A binder for this site on a MarR family protein from Bacillota has to cover a chemically mixed surface. The target's helices present leucine, isoleucine, methionine and aromatic side chains among serines, asparagines and charged residues, so burying the greasy parts also means accommodating their polar neighbours.

The target sequence: MGKLGFYYESYGIPRIGGRILGYILLCDSPISAERISSALSISRASVSTNLRLLMNYGFIEKKMVQQGRNDFYVMAKSAWENALTTRINGFRSLMNILETDFLSTNNSSMNEMREWCQLMYSIHEKARNEWKKRR

The starting design, a three-helix minibinder of 78 residues: SEKDAREFMYMFAPLADMLFMLRERGDEEKYERFFRLFERYFEAYMRLVENIDDEEESERLARELRRLQYEMLKIVAE

Predicted complex (target, then binder):
């Protein structure tokens, strides 16, 4: 149980989603949901759901959408910046919850959570700015 | 909405950090309770994505996700 919890914790993405992302990265070319399904032996429904998740994260993009038949997927051009943005937004959301729903809770555990959240927000924002400069 | 779903997705990373913090502290009882809620959060989020076009079901899942967030953070606050 601990290994599975740690595995999900480390990626923040369901296991199947991580397999799909890794496959798209290794292919280095546009790929269809059908091919992902057959190559990884994952149902078409599960592939579709996880592709939507990966697009919401900003890790992948659709190609050839205007043709209207089958969609192809590639790594997003800004995938690394989007990964940083996702974490920045997460720590901002956590800060907001702590300042509203837990404003009056003041113990060592809560203070550590606040400090961690602020540190992570600051570090990831700085990292994203540095990454942007290398473009 | 898709915007609401994105906000729930954003919370995966900070919640995973809190789970890791509990393990590092050796707080096994809190870790196990948090972990079970975190698994339910994953499941509810995946159902939300699958049902995003069903307004009634997506609103029900969004309320469940918000409740799960609160309960997980409450464990840390104990």
């Amino acid at each position: 149980m601990g290994k599975l919890g740690f595995y999900y914790e480390s990626y923040g993405i369901p296991r199947i989603g991580g397999r799909i992302l890794g496959y798209i990265l290794l292919c280095d070319s546009p790929i269809s949901a059908e091919r992902i399904s057959s190559a990884l032996s994952i149902s078409r429904a599960s592939v579709s759901t996880n592709l939507r998740l990966l697009m919401n994260y900003g890790f992948i993009e659709k190609k050839m959408v205007q043709q209207g038949r089958n969609d192809f997927y590639v790594m997003a051009k800004s995938a690394w910046e989007n990964a940083l943005t996702t974490r920045i937004n997460g720590f901002r959301s956590l800060m907001n919850i702590l300042e509203t729903d837990f404003l009056s809770t003041n113990n060592s555990s809560m203070n550590e959570m606040r400090e961690w959240c602020q540190l992570m927000y600051s570090i990831h924002e700085k990292a994203r700015n540095e990454w942007k400069k290398r473009r | 909405s898709e915007k609401d779903a994105r906000e729930f997705m954003y919370m995966f990373a900070p919640l995973a950090d809190m789970l890791f913090m509990l393990r590092e502290r050796g707080d096994e009882e809190k870790y196990e309770r948090f972990f079970r809620l975190f698994e339910r959060y994953f499941e509810a989020y995946m159902r939300l994505v699958e049902n995003i076009d069903d307004e009634e079901e997506s609103e029900r899942l969004a309320r469940e996700l918000r409740r799960l967030q609160y309960e997980m953070l409450k464990i840390v606050a104990e």

All structures and changes in binding described here were computed, and none was measured at the bench. In the starting model, the binder's first helix supplied most of the contacts, with the second and third helices reaching further patches. A script chose the substitutions, applying each set to the best design so far.

Under Tyr10Glu/Phe20Ala, the first round, predicted affinity fell sharply. Both positions lay in helix 1, where Tyr10 had rested against target Thr86 and Asn89, hydrogen bonding to the latter, and Phe20 had touched target Glu9. The variant could not be placed reliably on the target, so its contacts were unknown. Removing two aromatic rings probably cost buried surface, though their shares could not be separated. The starting design stayed.

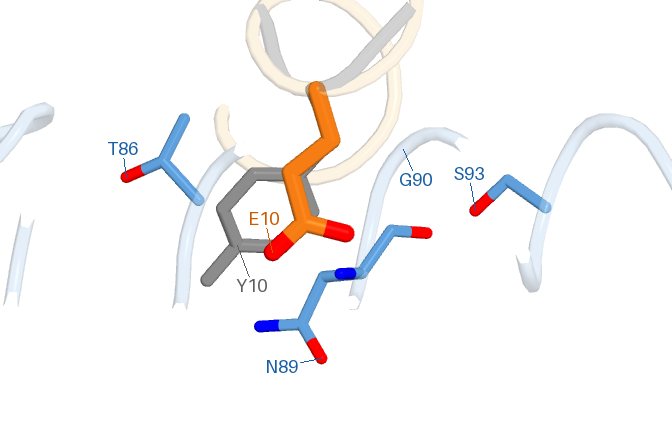
Tyr10Glu, with the variant laid onto the earlier pose, showing the old side chain in gray, the new one in orange, and target Thr86, Asn89, Gly90 and Ser93 in blue. Each close-up shows one of several predicted models, with close polar atoms joined by dashes; the text counts only contacts that most of the models share.

Swapping in Met9Gly/Ile52Gln gave a stronger predicted binder. Met9 in helix 1 had leaned on target Tyr57, whereas glycine made a backbone hydrogen bond to it, perhaps because the main chain could come closer. In a binder loop, Gln52 brushed target Arg52 and Asn56, where isoleucine had made no lasting contact. Binder Glu7 lost its hydrogen bond to target Ser93. Either substitution could have produced the gain, and both were carried forward.

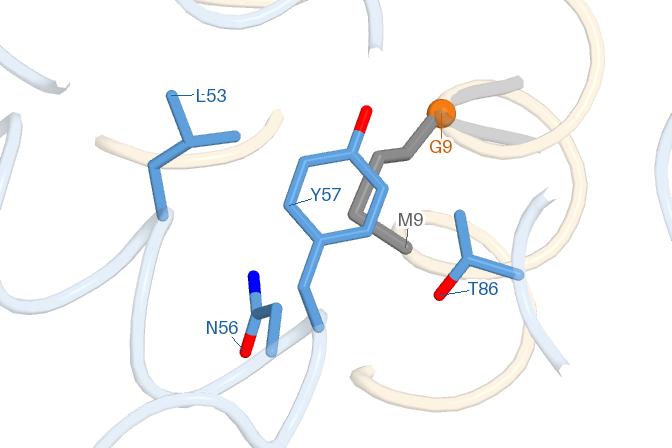
Met9Gly beside target Leu53, Asn56, Tyr57 and Thr86.

With Ala5Val/Ala13Ile, the binder was expected to hold the target much as before. In helix 1, Val5 firmed up a glancing contact with target Asn56, and Ile13 reached target Tyr11 and Phe91 in addition to Arg87, which alanine had already touched. There was apparently room for larger side chains, but filling it brought no net benefit, and the pair was dropped.

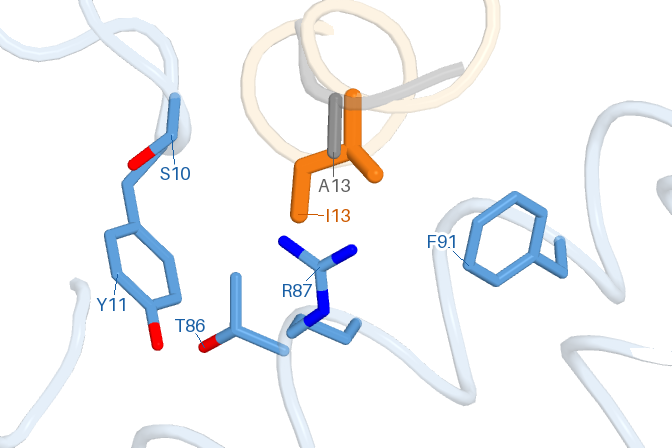
Ala13Ile among target Ser10, Tyr11, Thr86, Arg87 and Phe91.

The predicted consequence of Glu50Asp was preserved binding. The glutamate in helix 2 had lain against target Thr49, and the shorter aspartate instead formed a salt bridge with target Arg52. Binder Val49 meanwhile lost its backbone hydrogen bond to that arginine, so one polar interaction may simply have replaced another. Glu50 stayed.

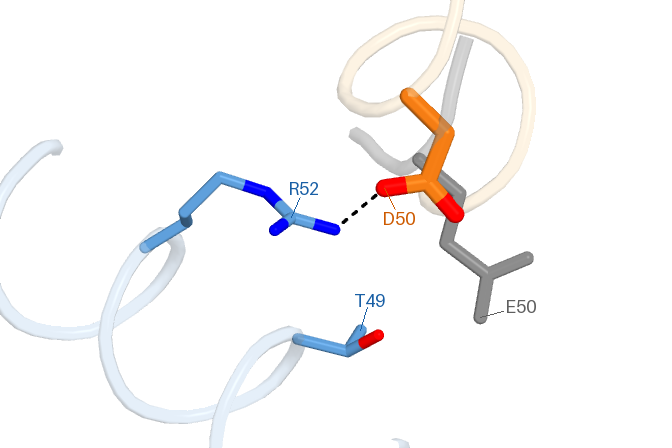
Glu50Asp with target Thr49 and Arg52.

Under Met11Leu/Phe42Lys, computed affinity moved upward. Leu11 in helix 1 occupied the same patch as methionine, on target Ser93, Leu94 and Ile97. In helix 2, Phe42 had touched target Pro14, while lysine found no steady partner. Binder Met18 and Val49 gained packing against target Leu94 and Leu53 respectively, and binder Tyr70 left target Asp101. Leucine has less flexibility to lose on burial than methionine, which may have helped, but removing the phenyl ring could also have let the helices settle differently. Both substitutions were kept.

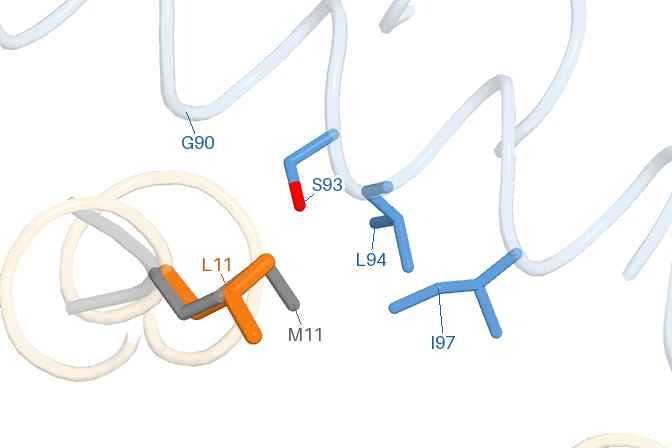
Met11Leu against target Gly90, Ser93, Leu94 and Ile97.

Introducing Arg6Ala/Asp17Glu into helix 1 left a weaker binder in the prediction. Alanine gave up the arginine's contact with target Asn56. Glu17 retained the aspartate's hydrogen bond to target Trp116, formed a salt bridge with target Arg87, and shifted its packing from Trp116 to target Phe91. The lost arginine contact or a poorer fit of the longer acid may have outweighed the new ion pair. Neither substitution was retained.

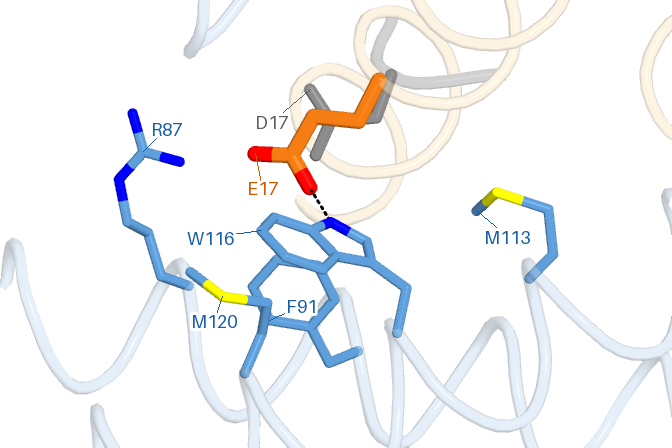
Asp17Glu near target Arg87, Phe91 and Trp116.

With Pro14Ile/Val49Leu, the binder was predicted to bind less avidly, and the pair was discarded. Pro14 in helix 1 had nestled against target Gly90, Phe91 and Leu94; isoleucine exchanged Leu94 for Trp116. Nearby, binder Asp17 lost its hydrogen bond to Trp116 while pairing with target Arg87, and binder Leu11 lost touch with target Ser93. Leu49 in helix 2 kept the contact with target Leu53 and added a backbone hydrogen bond to target Arg52. The rearrangement suggested crowding at position 14, though Leu49 could have contributed.

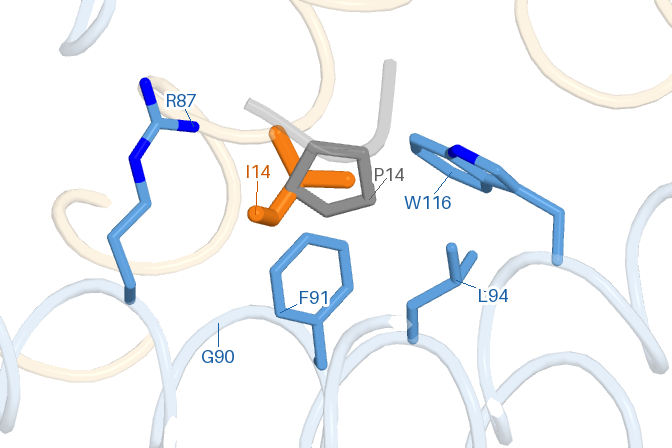
Pro14Ile facing target Gly90, Phe91, Leu94 and Trp116.

The modelled result of Leu11Gln/Met21Asn was weakened binding. Leu11 had covered target Ser93, Leu94 and Ile97, and Met21, further along helix 1, had covered target Ser109, Glu112 and Met113. The amides offered only hydrogen bonds, Gln11 to Ser93 and Asn21 to Glu112. Such bonds must compete with water and probably could not repay the lost nonpolar packing. The best design so far was unchanged.

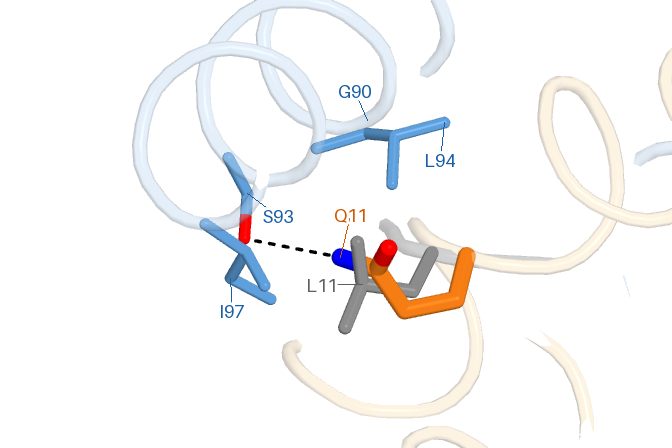
Leu11Gln beside target Gly90, Ser93, Leu94 and Ile97.

Under Phe12Tyr/Glu50Asp, predicted affinity hardly moved. The ring at position 12 in helix 1 stayed on target Gly12 but traded target Tyr11 for target Pro14. Asp50 this time hydrogen bonded to target Thr49, which glutamate had only grazed. The new arrangement seemed about as good as the old and was not adopted.

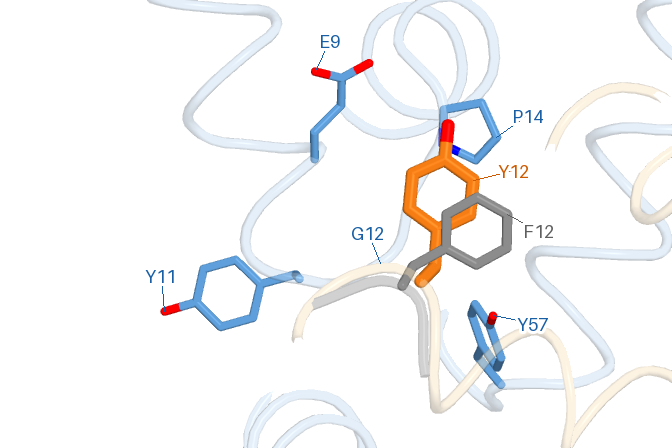
Phe12Tyr with target Tyr11, Gly12 and Pro14.

Swapping in Glu50His/Val76Ile left the binder, by computation, level with the best design so far. His50 also hydrogen bonded to target Thr49, and binder Asp53 gained a salt bridge with target Arg52. In helix 3, Ile76 reproduced valine's packing against target Ser109 and Met110 and its backbone hydrogen bond to target Asn107. The extra carbon found no new partner, and the added polar contacts appeared to be worth little. The pair was set aside.

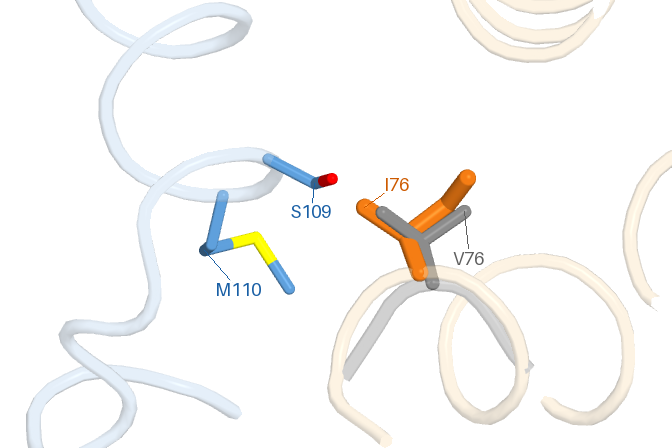
Val76Ile against target Ser109 and Met110.

With Arg25Thr/Glu78Leu, the binder was expected to grip the target less tightly. Arg25 had reached from helix 1 to hydrogen bond with target Ser108 and Ser109 and form a salt bridge with target Glu112. Threonine, short and uncharged, kept none of this. At the binder's C terminus, Leu78 only skimmed target Asn107, to which Glu78 had made a backbone hydrogen bond. Losing the arginine network was a plausible cause, but both substitutions removed polar contacts, and neither was kept.

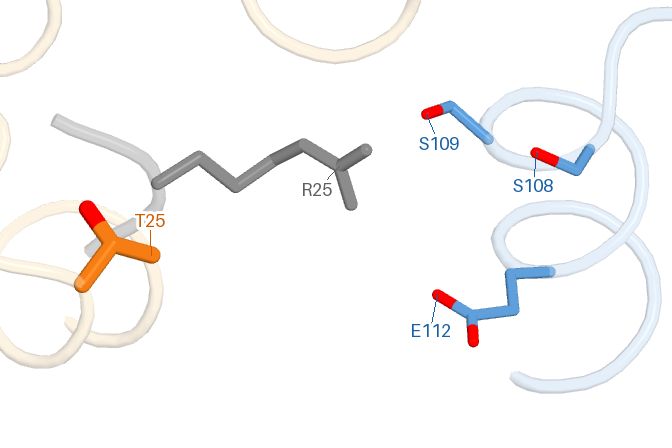
Arg25Thr near target Ser108, Ser109 and Glu112.

The computed consequence of Asp17Met/Ala77Leu was weaker binding. Met17 spread over target Arg87, Phe91, Trp116 and Met120 but lacked the aspartate's hydrogen bond to the tryptophan. Leu77 in helix 3 kept alanine's contacts with target Phe102 and Asn107 and added target Ser109, Met110 and Met113. However, binder Pro14 came away from target Leu94, and binder Met21 from target Ser109 and Glu112. The added bulk may have disturbed existing packing, and the variant was dropped.

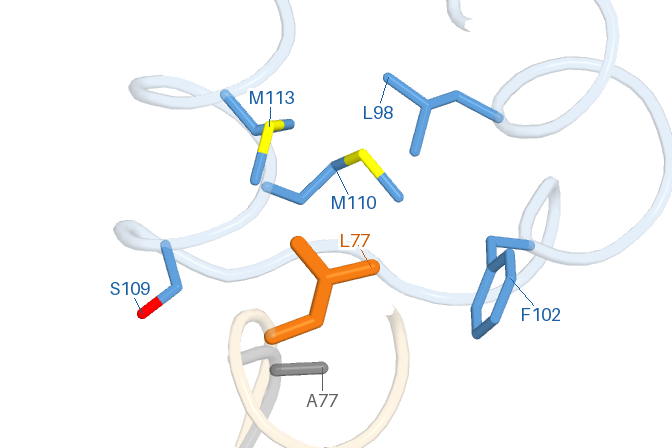
Ala77Leu, with the old binder laid onto the new pose, among target Leu98, Phe102, Ser109, Met110 and Met113.

Under Glu2Asp/Glu50Ala, modelled affinity stayed about where it was. Asp2 in helix 1 lost a marginal contact with target Asn56, Ala50 sat against target Thr49, and binder Asp53 again paired with target Arg52. With aspartate, histidine and now alanine tolerated, the side chain at position 50 seemed to matter little. Neither substitution was carried forward.

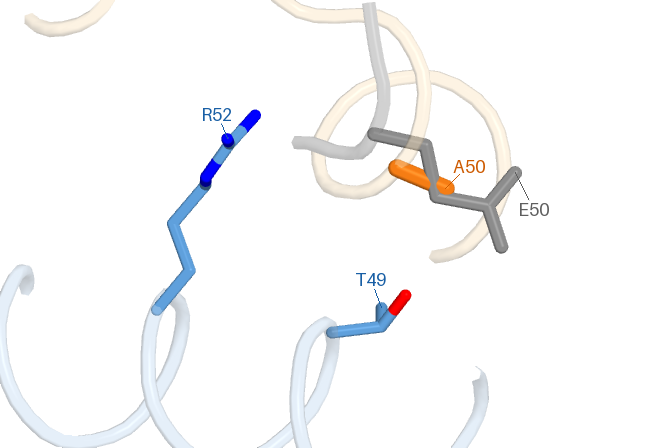
Glu50Ala beside target Thr49 and Arg52.

Putting in Arg6Asn/Pro14Val produced a weaker predicted binder, which was not kept. Asn6 scarcely reached target Asn56, against which arginine had packed. Val14 kept all of proline's partners and added target Trp116, yet binder Asp17 again exchanged its Trp116 hydrogen bond for a salt bridge with target Arg87. Binder Leu11 again left target Ser93, and binder Tyr10 lost its hydrogen bond to target Asn89. The resemblance to the Ile14 variant suggested that beta-branched residues unsettled their neighbours here, although both replacements of Arg6 had also come in losing pairs.

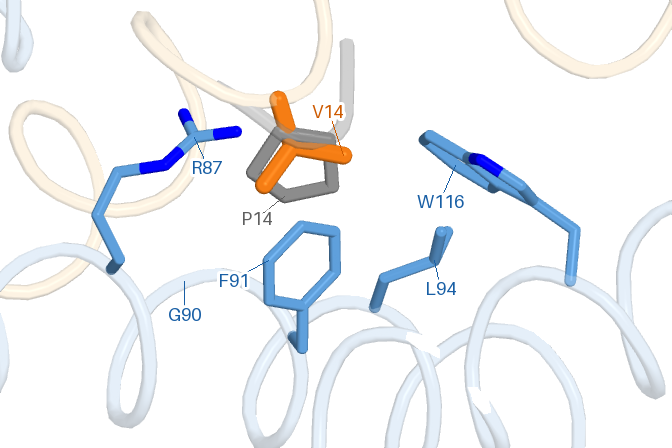
Pro14Val facing target Gly90, Phe91, Leu94 and Trp116.

With Tyr45His, the binder was predicted to bind more avidly. Tyr45 in helix 2 had packed against target Leu53, whereas histidine only lightly touched Leu53 and target Tyr57. Elsewhere, binder Arg25 gained a hydrogen bond to the backbone of target Ser108. The gain belonged to this substitution alone, but the local contacts did not explain it; possibly the smaller ring let the whole binder seat better. His45 was carried forward.

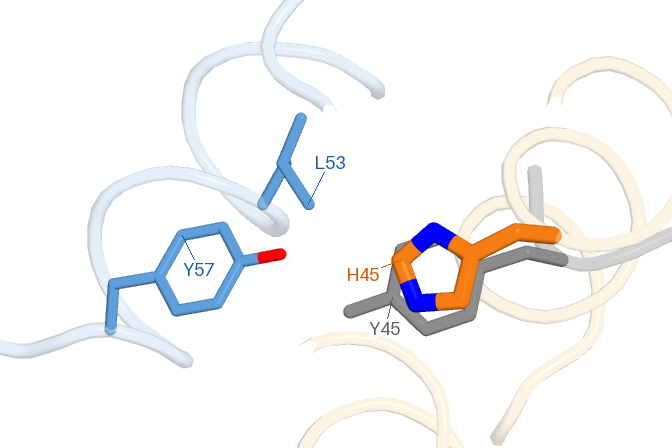
Tyr45His with target Leu53 and Tyr57.

The predicted effect of Glu2Lys/Phe12Ile was weakened binding. Lys2 lost the faint contact with target Asn56, and Ile12 kept target Gly12 but not target Tyr11. Hydrogen bonds from binder Gly9 to target Tyr57 and from binder Tyr10 to target Asn89 disappeared, although binder Lys42 gained a salt bridge with target Glu9. Tyrosine at position 12 had also left Tyr11 without evident cost, so loss of the aromatic ring, or the charge reversal at position 2, was a likelier explanation. The pair was rejected.

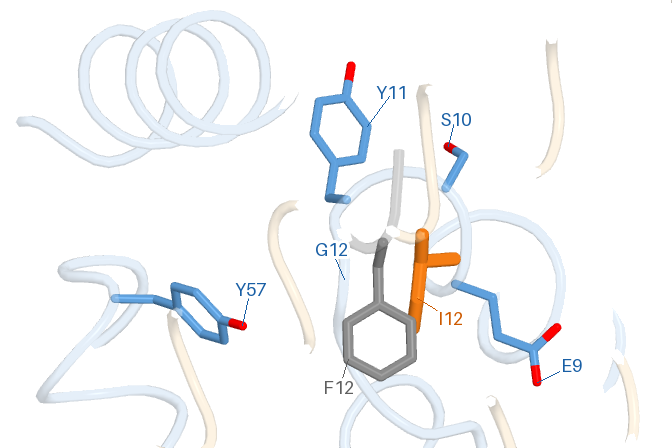
Phe12Ile near target Glu9, Tyr11, Gly12 and Tyr57.

The best design overall carried Met9Gly/Met11Leu/Phe42Lys/Tyr45His/Ile52Gln. Its predicted binding was far better than that of the starting design, and its interface was modelled with confidence.

The final sequence: SEKDAREFGYLFAPLADMLFMLRERGDEEKYERFFRLFERYKEAHMRLVENQDDEEESERLARELRRLQYEMLKIVAE

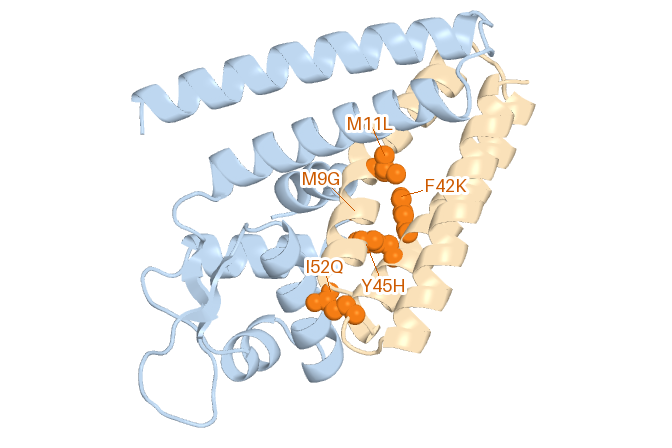
The whole final complex, with the target in pale blue, the binder in pale orange and the side chains that differ from the start as orange spheres.

Taken together, the predictions favored an interface carried by helix 1, with compact nonpolar residues on the target's hydrophobic patch: Leu11 on target Leu94 and Ile97, and Pro14 over target Gly90 and Phe91. Binder Met18 and Met21 extended that cover to target Met113. Around them, the favored residues were aromatics at positions 10 and 12, a short acid at 17 to hydrogen bond with target Trp116, and arginines at 6 and 25, the former on target Asn56 and the latter spanning target Ser108, Ser109 and Glu112. Most of these preferences came from paired substitutions and so remained inferences.

Near target Leu53 and Tyr57, the predictions favored smaller residues, histidine at 45 and probably glycine at 9, while position 50 accepted every side chain tried. Helix 3 completed the interface, with binder Tyr70, Leu73, Lys74 and Ala77 around target Phe102 and the C-terminal backbone bonded to target Asn107. The models argued against polar replacements at 11 and 21, beta-branching at 14, longer side chains at 17, and shortening Arg25, and most strongly against removing the rings at 10 and 20 together. Extra contacts alone were a poor guide, since several variants gained packing or salt bridges with no improvement in predicted binding.